# A minibinder against a putative pterin-4-alpha-carbinolamine dehydratase

The surface covered by the binder was largely helical, with exposed leucine and methionine side chains bordered by glutamates and lysines. It belonged to a putative bacterial pterin-4-alpha-carbinolamine dehydratase, and the 64-residue minibinder lay across it with three β-strands.

Target sequence: MENKLLSSQEIQELRKSLPTWEEAEGKLVKRFKFTNFIEAFGFMTKIAIISESLSHHPEWTNIYSEVIIRLSTHDMGGITMLDYKLAKAIDAIKYE

Starting binder sequence: MYKFGEYYYEVEVLDVEDENGNPRRLIPIFAYRIDKNGRKREDAFLYKDVTEEEAIEKMKKELQ

Co-folded model of the target and the binder:
């Protein structure tokens, strides 16, 4: 994988395009809340499909109707352009 | 979506501000090819403060 670690400045600038994502502990983090568990799990299934197509997968937590997504590139020890791409793709998912 | 040799690529142009409010232009480019086994091979690039055309030319040189 030829993705390079993003610098702190690059992350800060790119996050202008991801205004609902936070940076925490070297990761891009976003919390999603749904009406119920089935909607939360359905959302995770859509993310799974996207993640497979990118060969890049999130760290995530689901508690009831809440999903917390944490993106980083473990092999690189930080955030890369693939994390950015996955975050953009997740934001594009339509859900009700 | 554009094509270069065996690659397909997408270009994004982001006009943002740095920490001091100064304008910055970021140009992410995601390029991929499908290898002989049907597997997607993707490269990701980030160019700064150049024109879109300059970023694409830089990406093409790196893919060579």

Nothing was measured in a laboratory: every structure and outcome described here was computed.

In the starting model, binder residues Pro28, Phe30, Ala44 and Leu46 gathered around target Met81, while Leu26 and Leu46 covered target Leu14. Around this nonpolar centre, binder Glu12, Arg24, Glu42 and Lys48 formed salt bridges with target Lys88, Glu13, Lys85 and Glu10, respectively. Each mutant was made from the incumbent, the best design up to that point, and compared with it.

## The Met81 patch and its charged border

With E12K+P28I applied, contact with the target was predicted to weaken greatly. Binder Glu12, in a loop, had hydrogen-bonded to target Tyr84 and paired with Lys88, while Pro28 on strand 4 had rested against target Met81. A lysine facing Lys88 would turn attraction into repulsion, and isoleucine might not fit where the compact proline ring had sat. The mutant could not be placed reliably on the target, so both explanations remained inferences.

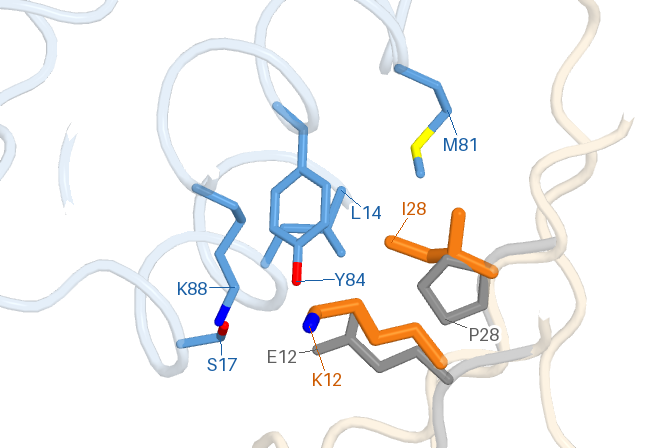
E12K+P28I laid onto the incumbent's pose near target Met81, Tyr84 and Lys88, with old side chains gray, new ones orange and target residues blue. Throughout, dashed lines are the polar contacts of just the one model drawn; some don't hold up in repeat predictions, and the text doesn't count them.

For predicted binding, F30N+E42R was very harmful. Binder Phe30 on strand 4 had covered target Met81 and Lys85, and Glu42 on strand 5 had formed a salt bridge with that same lysine. No dependable complex emerged. Asparagine offered much less nonpolar surface than an aromatic ring, and arginine reversed a complementary charge; either could have caused the loss.

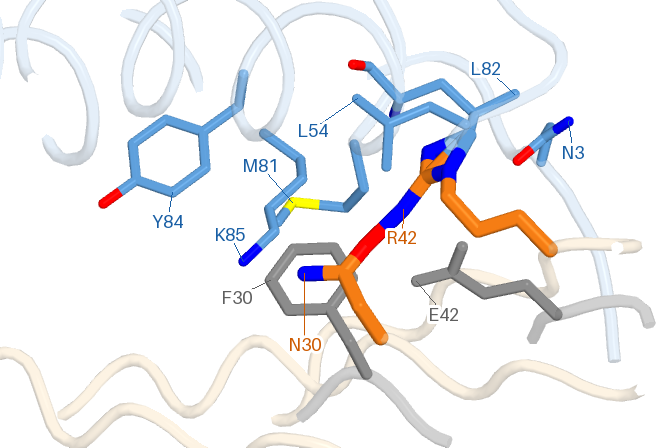
F30N+E42R beside target Met81, Leu82 and Lys85.

The E12R+A44N mutant was expected to be far less able to bind the target, and its position on the surface was uncertain. Once again, binder position 12 carried a positive charge where target Lys88 had been paired with an acid. On strand 5, a larger polar amide also replaced the alanine methyl group that had touched target Met81. The two effects could not be separated, and the starting design remained the incumbent.

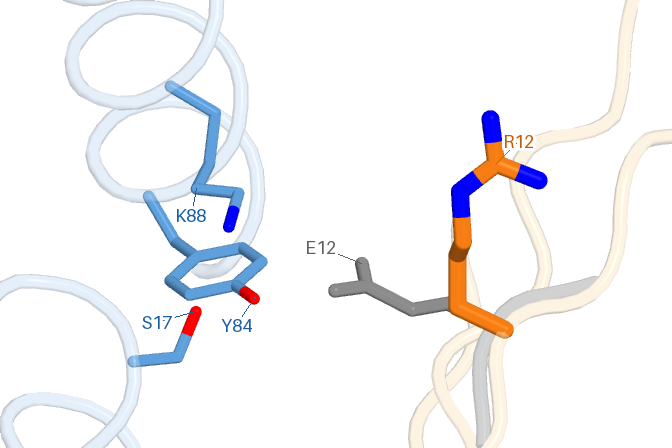
E12R superimposed on the incumbent's pose, with target Ser17, Tyr84 and Lys88.

## The target's N-terminal segment and adjoining helix

When R24H+L46N was compared with the incumbent, its modelled binding was judged better. Binder Leu46 on strand 5 had lain against target Glu10, Leu14 and Met81. Asn46 kept the Met81 contact, reached target Leu6, hydrogen-bonded to Glu10 and joined its backbone to that of target Asn3 through a hydrogen bond. A small amide plausibly suited this boundary between nonpolar and charged surface. On strand 4, His24 only grazed target Glu13, giving up the arginine's salt bridge.

Contacts shifted elsewhere too. Binder Lys40 gained a backbone hydrogen bond to target Ser55, Glu42 met target Leu82, and Asp43 paired with target Lys4. Meanwhile, binder Glu12 lost its bonds to target Tyr84 and Lys88, and Val16 left target Lys16. The interface thus seemed to lean more on strand 5, although neither substitution could be credited alone. Both were carried forward.

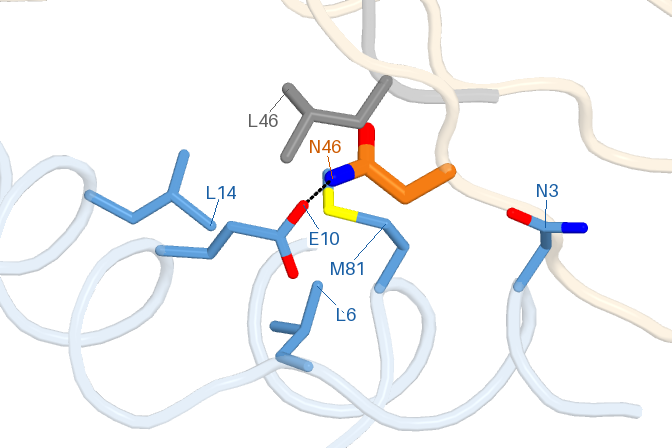
L46N among target Asn3, Leu6, Glu10, Leu14 and Met81.

The computed verdict on A44G+N46F was that it seemed to hurt binding badly, leaving no credible docked arrangement. Glycine removed the binder methyl group that lay on target Met81 and Leu82, and may also have loosened the strand. Phenylalanine was bulkier than binder Asn46 and had no side-chain group able to hydrogen-bond to target Glu10.

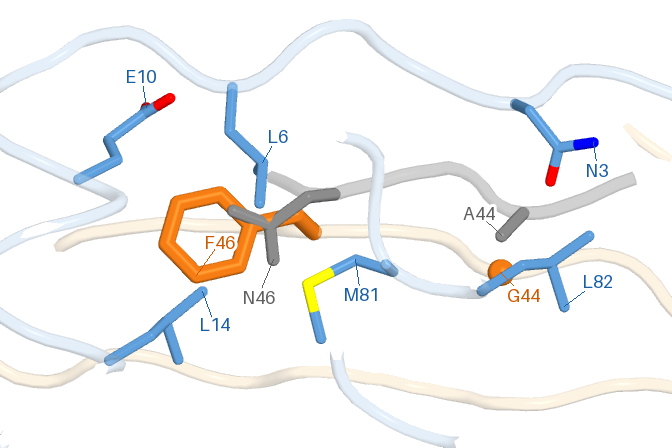
A44G+N46F with target Asn3, Glu10, Met81 and Leu82.

Introducing E17H+D18Q was expected to weaken contact with the target sharply. Both binder residues sat on strand 3 and had only brushed target Glu13 and Lys16, with Asp18 also near target Gln9. Removing two acids might have reduced attraction to Lys16, but such light contacts did not explain so large an effect, and the mutant gave no trustworthy complex to inspect.

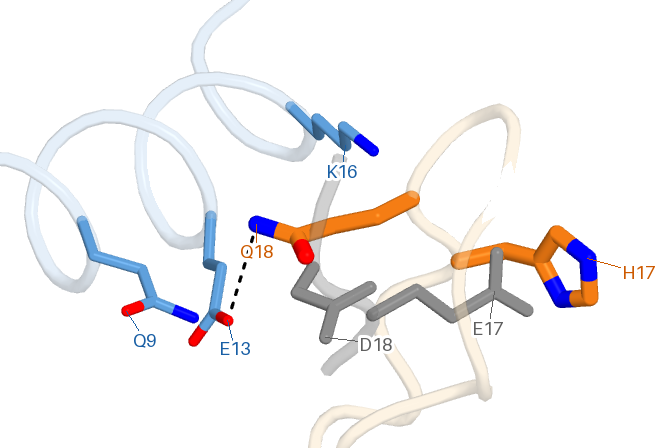
E17H+D18Q opposite target Gln9, Glu13 and Lys16.

## The flanks of the interface

In the prediction, D18E+E62D was highly detrimental to binding. Both substitutions preserved charge and altered length by a single methylene group. Binder Asp18 had been marginal to the interface, whereas Glu62, on the binder's helix, had touched and hydrogen-bonded to target Asn3. Aspartate might have been poorly placed there, but without a reliable model of the complex the size of the loss went unexplained.

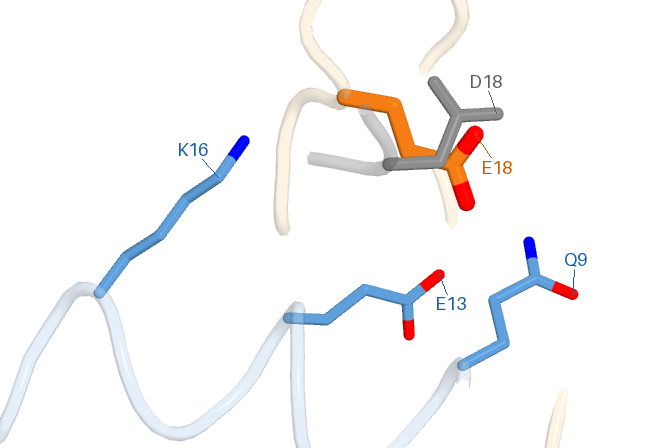
D18E laid onto the incumbent's pose near target Gln9, Glu13 and Lys16.

E17Y+E42Y was predicted to leave the binder much less able to hold the target, with no well-defined binding position. Binder Glu17 had made only glancing contacts, but Glu42 had lain against target Leu82 and paired with Lys85. Tyrosine at position 42 removed that charge and added a rigid ring, a plausible cause, although the change at position 17 may have contributed.

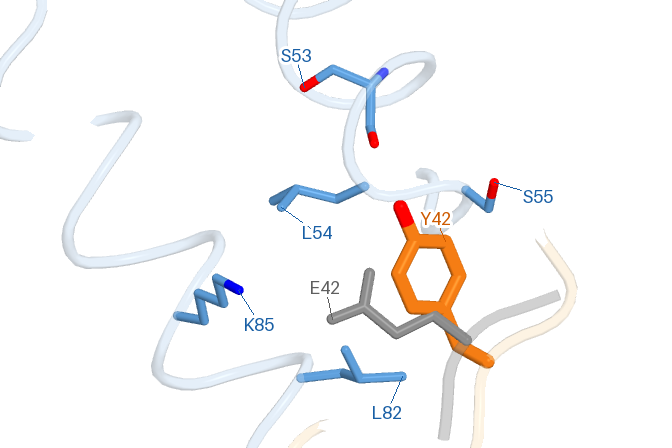
E42Y overlaid on the incumbent's pose, with target Leu54, Ser55, Leu82 and Lys85.

Set against the incumbent, V16I+E42R was judged far worse in computed binding, and its contacts could not be assigned. Binder Val16 on strand 3 had touched target Glu13, and isoleucine enlarged it only modestly. Arginine at position 42 would have brought a positive charge toward target Lys85. E42R had now accompanied a large loss with two different partners, which cast suspicion on it without isolating it.

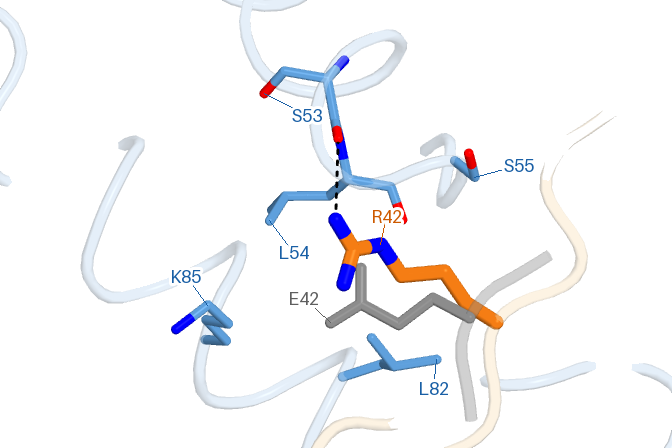
E42R near target Leu54, Ser55, Leu82 and Lys85.

E19Y+N46H appeared to damage predicted binding severely. Binder Glu19 occupied a loop with no persistent target contact, whereas Asn46 had engaged target Asn3, Leu6, Glu10 and Met81. Histidine can form hydrogen bonds, but its ring may have fitted poorly, as suspected for phenylalanine. No convincing complex was available to test that reading, and the R24H+L46N design remained the incumbent.

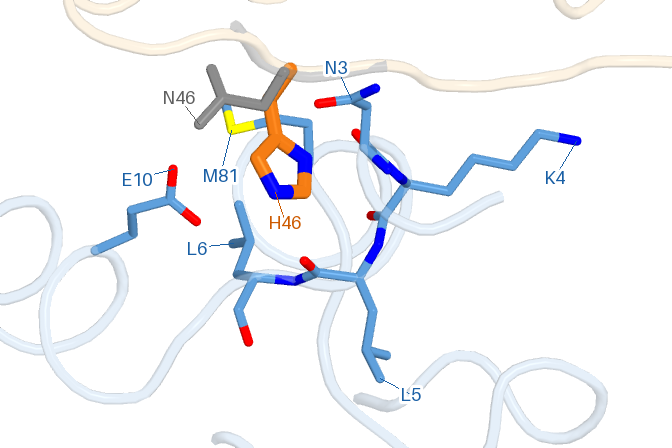
N46H placed on the incumbent's pose among target Asn3, Leu6, Glu10 and Met81.

## The binder's helix and strand 5

Under E17D+E62R, contact with the target was computed to weaken markedly, and the binder had no secure placement. Aspartate shortened a binder side chain that had scarcely reached target Glu13 and Lys16. Arginine replaced the glutamate bonded to target Asn3 with a long, positive side chain, which may have been hard to accommodate beside the target's N-terminus.

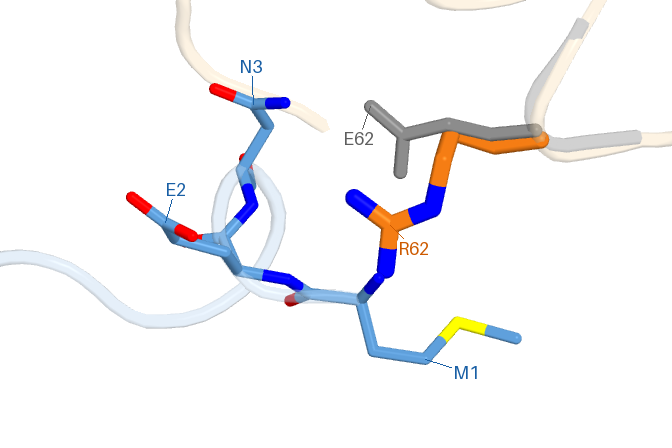
E62R laid onto the incumbent's pose beside target Met1, Glu2 and Asn3.

For modelled binding, K48P+E62A was beneficial. Binder Lys48 on strand 5 had by now been only skimming target Gln9, Glu10 and Glu13, and Pro48 made similarly light contact with target Asn3 and Glu10. Ala62 gave up the hydrogen bond to Asn3 and just reached target Met1. The gains lay elsewhere: binder Asp43 settled against target Lys4, and Asn46 added a backbone hydrogen bond to target Asn3. A smaller residue at position 62 may have let the target's N-terminal segment approach strand 5, or proline may have favorably constrained that strand. Both substitutions entered the incumbent.

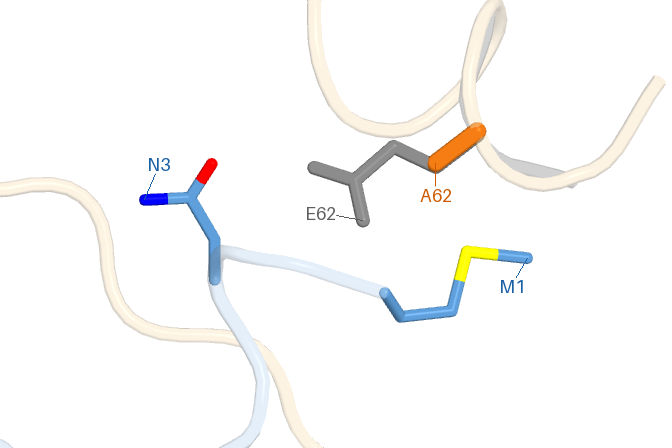
E62A beside target Met1 and Asn3.

The P28V+E42D mutant was expected to be much less capable of binding, and no reliable interface was obtained. Binder Pro28 had contacted target Met81, and Glu42 had contacted target Leu82. Valine, like the earlier isoleucine, put a β-branched side chain in place of the proline ring. Aspartate kept the charge at position 42 but shortened its reach, so if that change was responsible, a negative charge alone was insufficient.

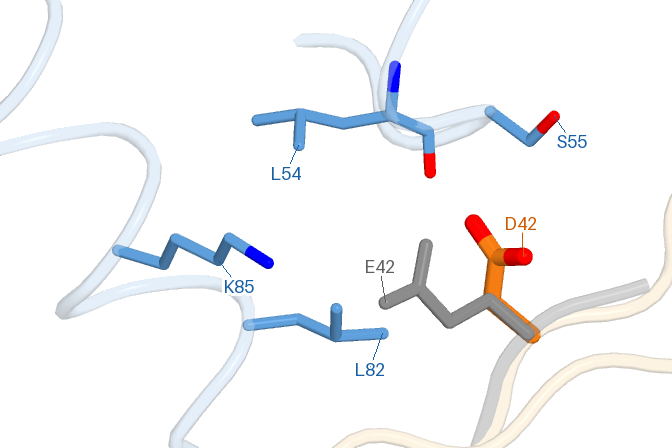
E42D superimposed on the incumbent's pose, with target Leu54, Ser55, Leu82 and Lys85.

Compared with the incumbent, L26I+E42K was rated far poorer in predicted binding. Binder Leu26 on strand 4 had covered target Leu14, and isoleucine, though equally nonpolar, branches closer to the backbone and presents a different shape. Lysine reversed the charge of the binder residue resting on target Leu82, near Lys85. Either change might have mattered, since the mutant's bound geometry was unresolved.

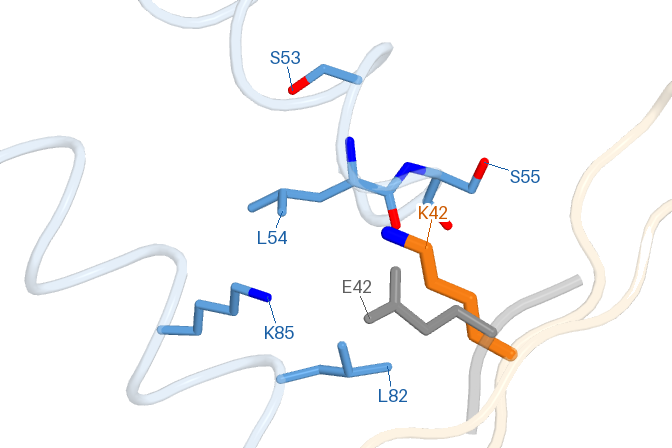
E42K overlaid on the incumbent's pose near target Leu54, Leu82 and Lys85.

According to the calculation, F45W+A62S seemed to help binding. Binder Phe45 on strand 5 had lain against target Lys4, and the larger Trp45 spanned both Asn3 and Lys4. Ser62 made no lasting target contact, losing alanine's faint touch on Met1, while binder Glu42 gained contact with target Leu54. Broader coverage of the N-terminal segment by the indole ring was the likelier explanation, although tryptophan was not tested alone. Both substitutions were retained.

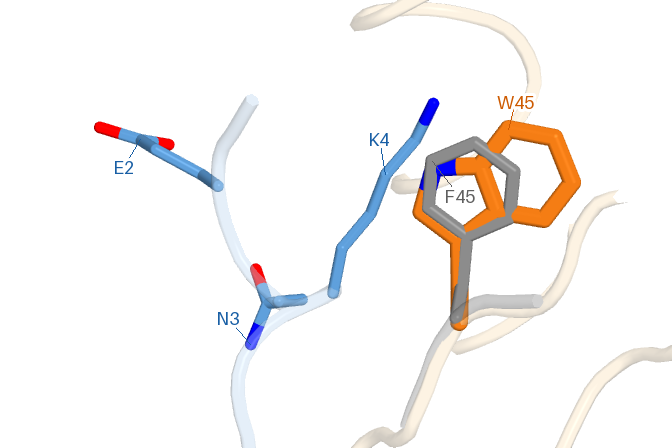
F45W alongside target Glu2, Asn3 and Lys4.

With K40N+E42Q in place, contact with the target was predicted to weaken drastically. Binder Lys40 on strand 5 had hydrogen-bonded to the backbone of target Ser53 and, through its own backbone, to Ser55. Binder Glu42 had rested on target Leu54 and Ser55. Asparagine may have been too short to reach Ser53, while glutamine kept glutamate's size but removed its charge. The mutant yielded no dependable complex and was not carried forward.

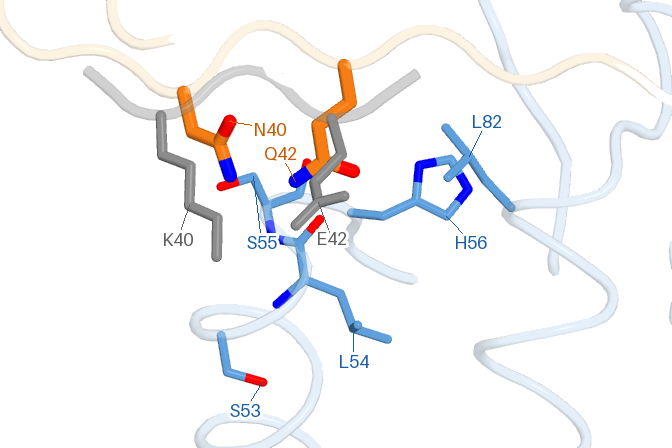
K40N+E42Q laid onto the incumbent's pose, with target Ser53, Leu54, Ser55 and Leu82.

## The interface as a whole

The best design carried R24H+F45W+L46N+K48P+E62S relative to the start. Its predicted binding was far better than that of the starting design, and its interface was modelled with confidence.

Best binder sequence: MYKFGEYYYEVEVLDVEDENGNPHRLIPIFAYRIDKNGRKREDAWNYPDVTEEEAIEKMKKSLQ

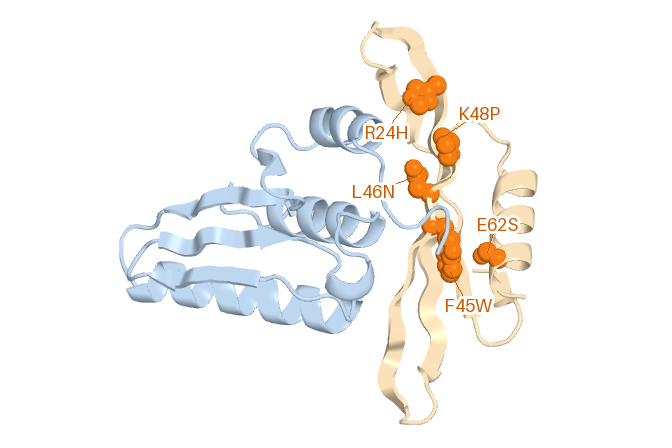
The whole final complex, with the target pale blue, the binder pale orange and the side chains that differ from the start shown as orange spheres.

The predictions favored a binder that covered the target's nonpolar centre with closely fitted side chains: Pro28, Phe30 and Ala44 around target Met81, and Leu26 on target Leu14. They also favored close engagement of the target's N-terminal segment by strand 5. There, an acid at binder position 43 paired with target Lys4, a broad aromatic at 45 covered Asn3 and Lys4, and a small amide at 46 bonded to Glu10 while its backbone bonded to Asn3. At the edges, the binder's long Lys40 and Glu42 met the target loop from Ser53 to Ser55, and His24 ultimately hydrogen-bonded to target Glu13. Small, neutral residues appeared to suit binder position 62.

The predictions disfavored mutants with a ring at binder position 46, glycine or asparagine at 44, asparagine at 30, β-branching at 26 or 28, or, in the starting interface, a positive charge at 12. Every replacement of binder Glu42 accompanied a large loss, suggesting that both its length and its charge mattered. Changes to binder Glu17 and Asp18 fared as poorly, for less evident reasons. Because all substitutions came in pairs, these preferences were inferences, firmest where the same position gave the same result with different partners.